# Side-chain changes in an antibody Fv modelled against a helix-turn-helix protein

The target is a helix-turn-helix DNA binding domain protein.

Target sequence: MVNAAGTAKIRRIAGLRTNKQFADTVGVDPATVSRILAGKTTPGARYIAGCIQAFGLDCFEDLFTVTSSEQDVVA

Starting heavy (HC) and light (LC) chains, each numbered sequentially: VH: EVQLVESGGGLVQPGGSLRLSCAASGFNFPLSYMSWVRQAPGKGPEWVANISPFGSAKHYVDSVKGRFTISRDNAKNSLYLQMNSLRAEDTAVYYCARTTYRTRKFGYWGQGTLVTVSS VL: DIQMTQSPSSLSASVGDRVTVTCRASEFINNGLNWYQQKPGKAPKVLIYAASNLQSGVPSRFSGSGSGTDFTLTISSLQPEDFATYYCQQGNRRPLTFGQGTKLEIK

In silico complex, binder last:
Amino acid sequence: MVNAAGTAKIRRIAGLRTNKQFADTVGVDPATVSRILAGKTTPGARYIAGCIQAFGLDCFEDLFTVTSSEQDVVA
Amino acid sequence: EVQLVESGGGLVQPGGSLRLSCAASGFNFPLSYMSWVRQAPGKGPEWVANISPFGSAKHYVDSVKGRFTISRDNAKNSLYLQMNSLRAEDTAVYYCARTTYRTRKFGYWGQGTLVTVSS
Amino acid sequence: DIQMTQSPSSLSASVGDRVTVTCRASEFINNGLNWYQQKPGKAPKVLIYAASNLQSGVPSRFSGSGSGTDFTLTISSLQPEDFATYYCQQGNRRPLTFGQGTKLEIK
Repeated sequence: MVNAAGTAKIRRIAGLRTNKQFADTVGVDPATVSRILAGKTTPGARYIAGCIQAFGLDCFEDLFTVTSSEQDVVA
Repeated sequence: EVQLVESGGGLVQPGGSLRLSCAASGFNFPLSYMSWVRQAPGKGPEWVANISPFGSAKHYVDSVKGRFTISRDNAKNSLYLQMNSLRAEDTAVYYCARTTYRTRKFGYWGQGTLVTVSS
Repeated sequence: DIQMTQSPSSLSASVGDRVTVTCRASEFINNGLNWYQQKPGKAPKVLIYAASNLQSGVPSRFSGSGSGTDFTLTISSLQPEDFATYYCQQGNRRPLTFGQGTKLEIK
């Protein structure tokens, strides 16, 4: 899942103020960025790969969270 | 030239507290995954905690959860470890280490700072 | 937690020898194994990462092999500066864990 707070921190430091600037950097369209950051769409492989290529894999846990598989599965 | 310099170690009684610092230079610290690794006398290293570049993810070895807090100040290129409720088994040299997320290697280490917990 | 078991615990060897050290993981870790050298009074230093990749600045006489659970560090021609303790470490799953070490001594 996307980490909206961590993504906002990275964007601030990188000077990517608009969703268009962020979208251009990660290689996806701005409408897709808007939906993902609003929580309306799950980030796909293109968004994830673009983030890794732009910011490096070391930032993965700042850009994304493992949201629910451990918490949701109790049987 | 990568440098990591730890400080803040010393002798402390059980139940006491210490705060370790690590000053980083020679690399892009704000974009680096960082860890604390400790080594008790005569033993192998033990990973203690890690922190993501912007602090969104923090992880601890079970033996220190609830007692230790890892933090960072990217403006000061500094990594910290707050150690509370110290126990004798926490006695070790504590190393600051730059960690690579992909391989989880500890590619660069400081010189270490000794923490001794003794009554 | 993934236990890392090194073998042997210590060995004696002569300059020029080919030396091997093994490391076994208690669970499958694919290629998620790193090797370190540590000299007395110094921090560990990474030699090999992801099982077989040589860290920059490390002499080519060091090599790593293996995958899954069984891993080997090889020194092809031992030099005087290689007498140290060697540790393996898995990076596949937290908690990140180290082996107990292999001490390499001069014969």

All structures and binding effects described here are computed, and none has been measured.

## 1. HC S52K, R102Y and R104M

HC S52 hydrogen-bonds to target D62, HC R102 rests against target L57, and HC R104 grazes target E61. Compared with the parent, the best design so far, this mutant is predicted to bind far worse. It has no reliable binding pose, and the three changes cannot be separated.

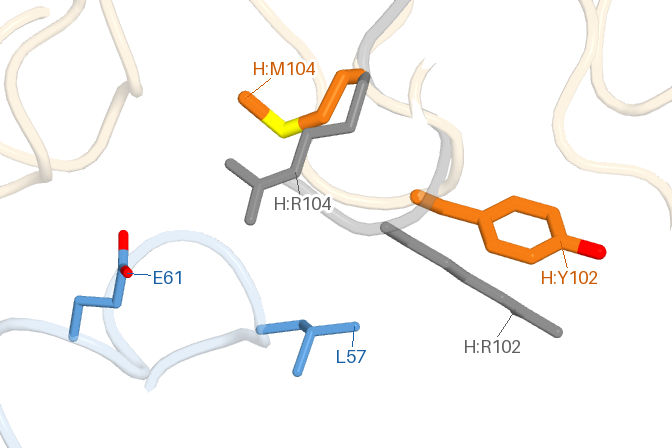
HC R102Y and R104M are overlaid on the parent's pose near target L57 and E61, with old side chains gray, new ones orange and target residues blue. Here and below, any dashes link polar atoms that lie close in one sampled model; a bond that most other predictions lack is treated as absent in the text.

## 2. HC S52Q, A57N and T100H

HC S52 bonds to target D62, HC A57 lies against target E61, and HC T100 skims target D58. When all three are replaced, predicted binding declines sharply. The complex becomes uncertain, perhaps because every replacement needs more room.

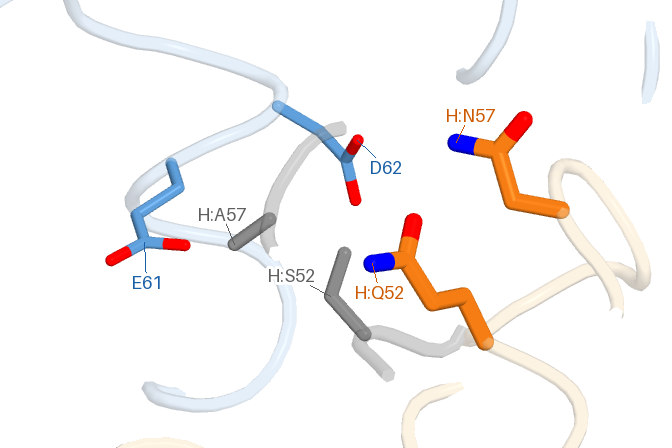
HC S52Q and A57N appear with target E61 and D62.

## 3. HC Y33H, P53H and R102V

HC Y33 contacts target D58 and hydrogen-bonds to E61, HC P53 sits against target D58 and C59, and HC R102 meets target L57. The binder is modified at all three sites, and its predicted affinity falls steeply. No dependable pose remains to show which change is responsible.

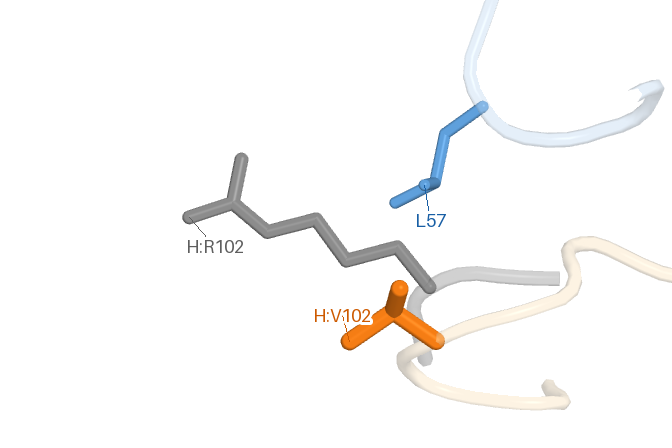
HC R102V is overlaid on the parent's pose beside target L57.

## 4. HC T100N

HC T100, in CDR-H3, only brushes target D58. The mutant is predicted to be about equivalent to the parent, which is retained. Asparagine is just as peripheral, which may explain the tolerance. Elsewhere, HC Y33 gains a backbone hydrogen bond to target D58, while LC R94 loses its salt bridge to target E61.

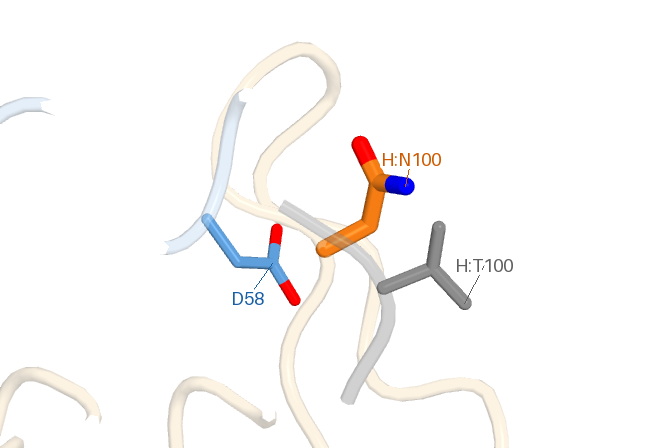
HC T100N appears with target D58.

## 5. HC P53R

HC P53, in CDR-H2, nestles against target D58 and C59. When arginine is introduced, predicted binding declines severely. The mutant cannot be placed with confidence. Proline probably supplies a compact surface and a constrained backbone that a long, flexible side chain cannot reproduce.

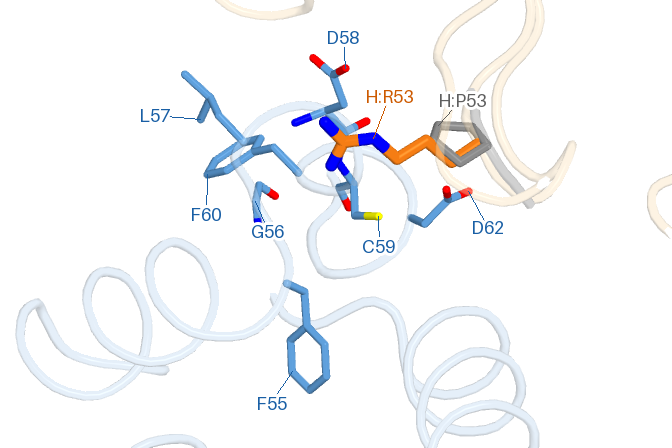
HC P53R is overlaid on the parent's pose near target D58, C59 and D62.

## 6. HC L31H, P53L and T100V

HC L31 lies at the margin of target D58 and C59, which HC P53 contacts directly, and HC T100 skims target D58. With these changes, predicted affinity falls far below the parent's, and the pose is unresolved. Losing the proline is a plausible cause, although this mutant does not isolate it.

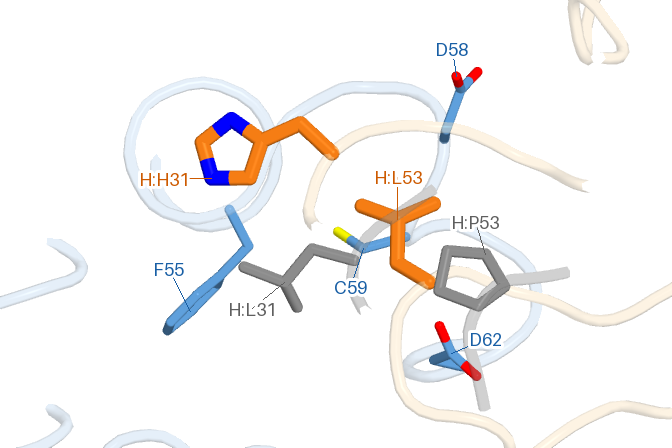
HC P53L and L31H appear with target F55, D58, C59 and D62.

## 7. HC S52Q

Here the serine that hydrogen-bonds to target D62 is changed alone. The mutant is predicted to be far worse than the parent and has no trustworthy pose. Glutamine can donate hydrogen bonds but is probably too long for this site. This change could by itself account for the result of mutant 2.

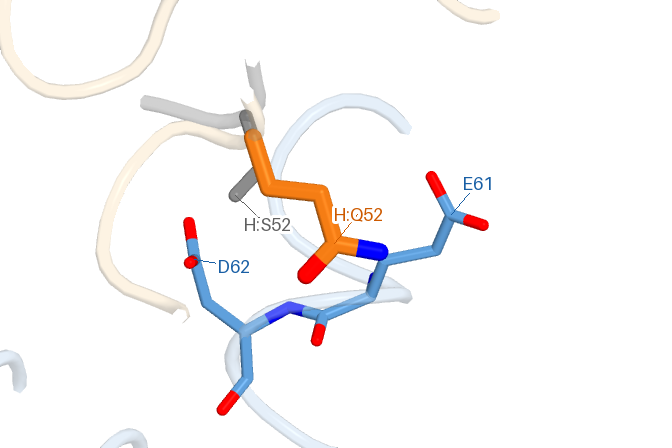
HC S52Q is overlaid on the parent's pose beside target E61 and D62.

## 8. HC S56N

HC S56 lies against target D62, making both backbone and side-chain hydrogen bonds. When asparagine is introduced, predicted binding holds steady, and the parent is kept. The new residue preserves these interactions and also reaches target G6, suggesting that either small polar side chain can serve.

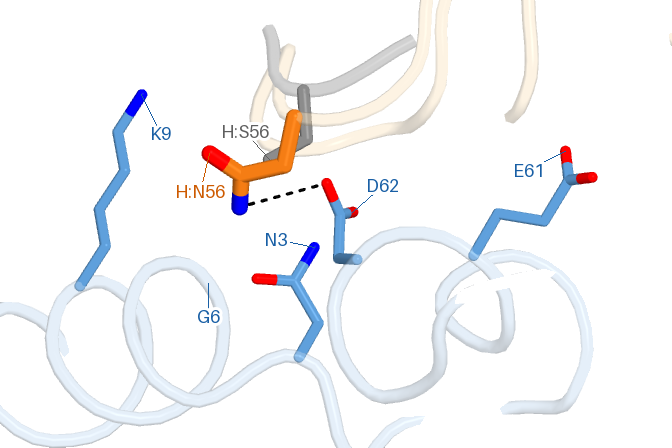
HC S56N appears with target N3, G6 and D62.

## 9. HC G55E

HC G55 makes only glancing contact with target D62. The binder gains a glutamate here, and its predicted affinity rises, making this mutant the new parent. HC E55 barely reaches target K9 and D62, and HC Y33 gains a backbone hydrogen bond to target D58. That bond brought no net benefit in mutant 4, so the contacts leave the gain unexplained, although attraction to the lysine may contribute.

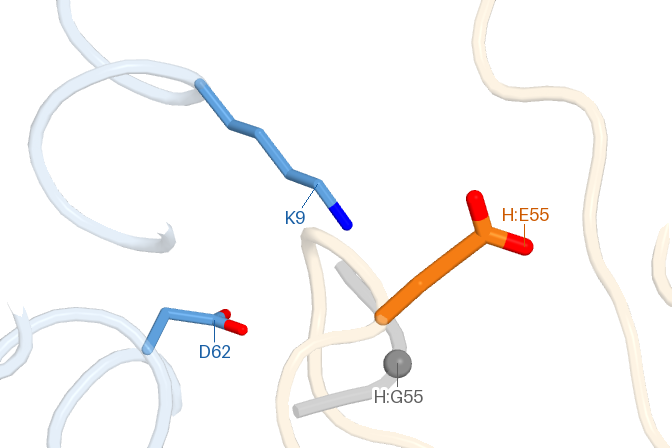
HC G55E appears with target K9 and D62.

## 10. HC F54P

HC F54 covers target I10, I13, C59 and D62, with a backbone hydrogen bond to the last. Relative to the parent, the mutant is predicted to be far worse. No convincing pose emerges. Proline lacks both a backbone NH and the reach to cover the isoleucines, and either deficit could matter.

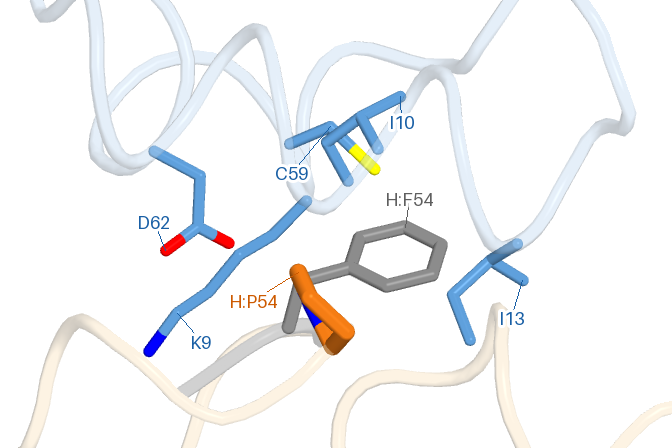
HC F54P appears with target I10, I13, C59 and D62.

## 11. HC Y101V

HC Y101 spans target L57, D58, F60 and E61 and forms a backbone hydrogen bond to D58. When valine is introduced, predicted binding declines. The bond and the contacts with target L57 and D58 survive, but F60 and E61 are out of reach, probably because valine is too short. A new hydrogen bond from HC S56 to target N3 does not compensate.

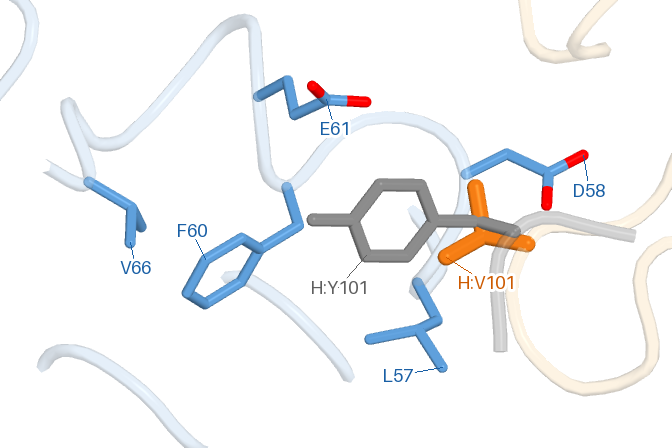
HC Y101V appears with target L57, D58, F60 and E61.

## 12. HC Y33F

HC Y33, in CDR-H1, rests on target D58, makes a backbone hydrogen bond to it, and also bonds to E61. Its hydroxyl is removed, and predicted affinity falls. Phenylalanine keeps the interactions with target D58 but loses the bond to E61. That bond appears valuable, since a new one from HC H59 to the same glutamate does not make up for it.

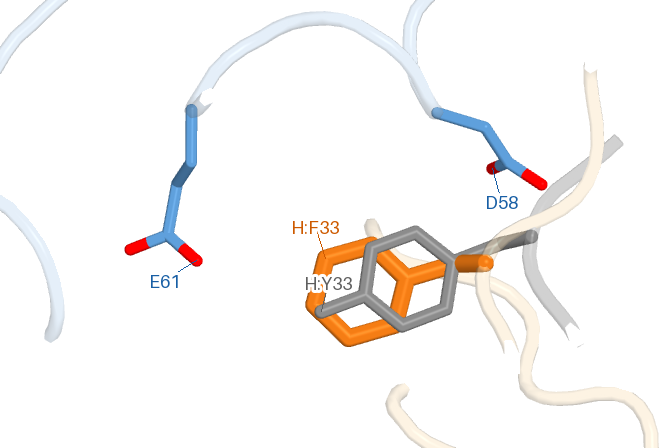
HC Y33F appears with target D58 and E61.

## 13. HC F54M

The HC F54 ring lies against target I10, I13, C59 and D62. The mutant is predicted to be far better than the parent and replaces it. Methionine keeps the isoleucine and D62 interactions, gives up C59, and adds contact and a backbone hydrogen bond with target K9. Its flexible, nonpolar chain may fit this helical surface better than a rigid ring. Meanwhile, HC S56 bonds to target N3, and LC R94 loses its salt bridge to target E61.

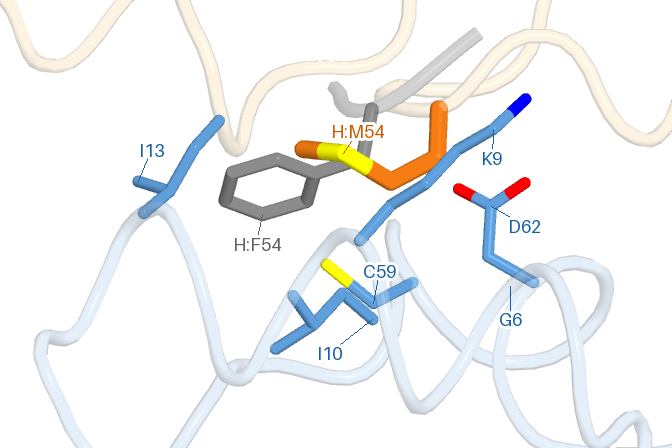
HC F54M appears with target K9, I10, I13, C59 and D62.

## 14. HC L31F, HC T100N and LC R94Y

In the current parent, HC L31 contacts target C59, HC T100 skims target D58, and LC R94 grazes target Q71. When the three changes are introduced, predicted binding improves, and all are carried forward. HC F31 extends across target I10, I13, F55 and C59, whereas HC N100 stays peripheral and LC Y94 makes no lasting contact. Added hydrophobic burial is a plausible explanation, but the changes are tested only together in this parent.

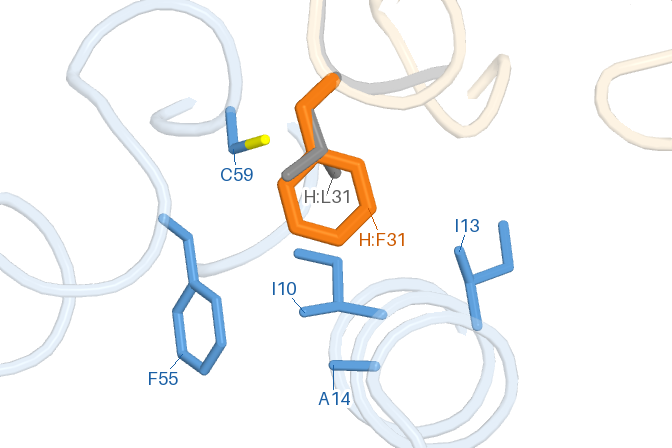
HC L31F appears with target I10, I13, A14, F55 and C59.

## 15. HC F31N

HC F31 covers the patch formed by target I10, I13, F55 and C59. Asparagine takes its place, and predicted affinity falls sharply. Only the contact with target C59 remains, and HC P30 also loses target I13. A short polar side chain seems unable to cover this nonpolar surface, which supports a role for the ring without measuring its advantage over leucine.

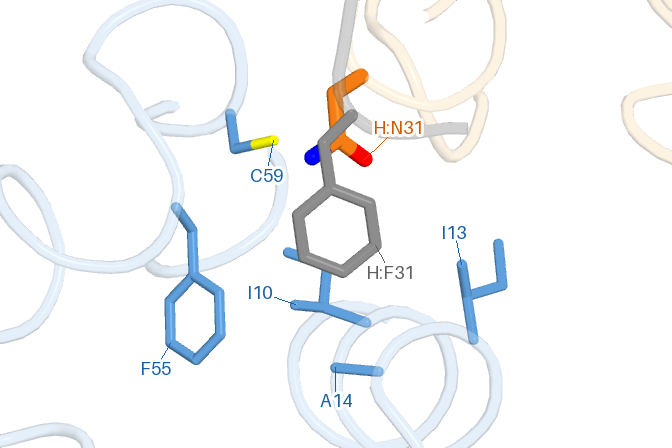
HC F31N appears with target I10, I13, F55 and C59.

## 16. HC S32T, S56R and A57D

HC S32 brushes target D58, HC S56 hydrogen-bonds to target N3 and D62, and HC A57 lies against target E61. Against the parent, the mutant is predicted to be far worse, with no well-defined pose. Arginine may crowd target D62, and aspartate may repel E61, but neither effect is isolated.

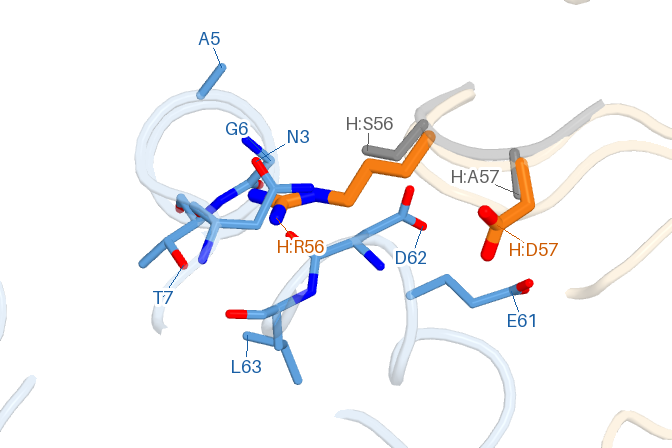
HC S56R and A57D are overlaid on the parent's pose near target N3, E61 and D62.

## 17. HC S52H

HC S52 still hydrogen-bonds to target D62. When histidine is introduced, predicted binding declines steeply, and the pose becomes unreliable. Lysine, glutamine and histidine differ chemically but are all larger than serine, so limited space is the simplest inference.

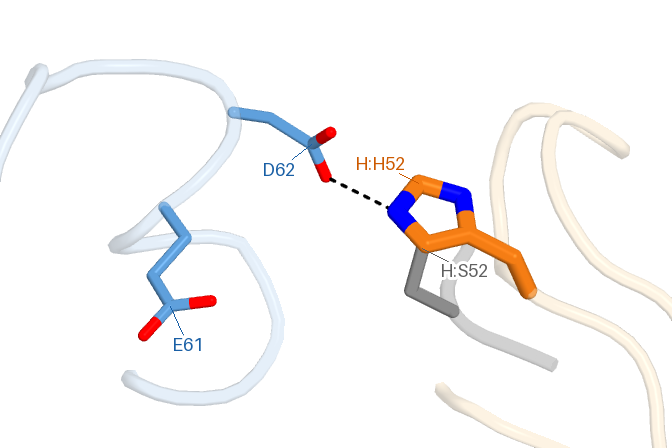
HC S52H appears with target E61 and D62.

## The best design and what the target favors

The best design is mutant 14, which carries HC L31F, F54M, G55E and T100N with LC R94Y. Its interface is modelled confidently, and it is predicted to bind far better than the starting design.

Final sequences: VH: EVQLVESGGGLVQPGGSLRLSCAASGFNFPFSYMSWVRQAPGKGPEWVANISPMESAKHYVDSVKGRFTISRDNAKNSLYLQMNSLRAEDTAVYYCARTNYRTRKFGYWGQGTLVTVSS VL: DIQMTQSPSSLSASVGDRVTVTCRASEFINNGLNWYQQKPGKAPKVLIYAASNLQSGVPSRFSGSGSGTDFTLTISSLQPEDFATYYCQQGNRYPLTFGQGTKLEIK

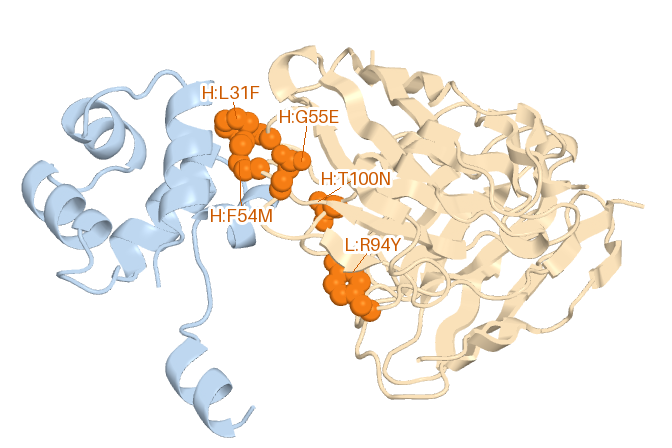
The final complex shows the target in pale blue, the binder in pale orange and the changed side chains as orange spheres.

The predictions favor a heavy-chain interface that covers a nonpolar patch and hydrogen-bonds to the acidic residues beside it. Target I10, I13, F55 and C59 are best served by phenylalanine at HC 31 together with methionine at HC 54. Target D62 suits serine at HC 52 and a small polar residue, serine or asparagine, at HC 56. Along target L57 to E61, the models prefer tyrosine at HC 33 for its hydroxyl, tyrosine at HC 101 for its reach, and proline at HC 53. Glutamate is favored over glycine at HC 55 for uncertain reasons, while the LC R94 salt bridge appears dispensable.

The predictions argue against enlarging HC S52, replacing HC P53, placing proline at HC 54, shortening HC Y101, removing the HC Y33 hydroxyl, or putting a small polar residue at HC 31.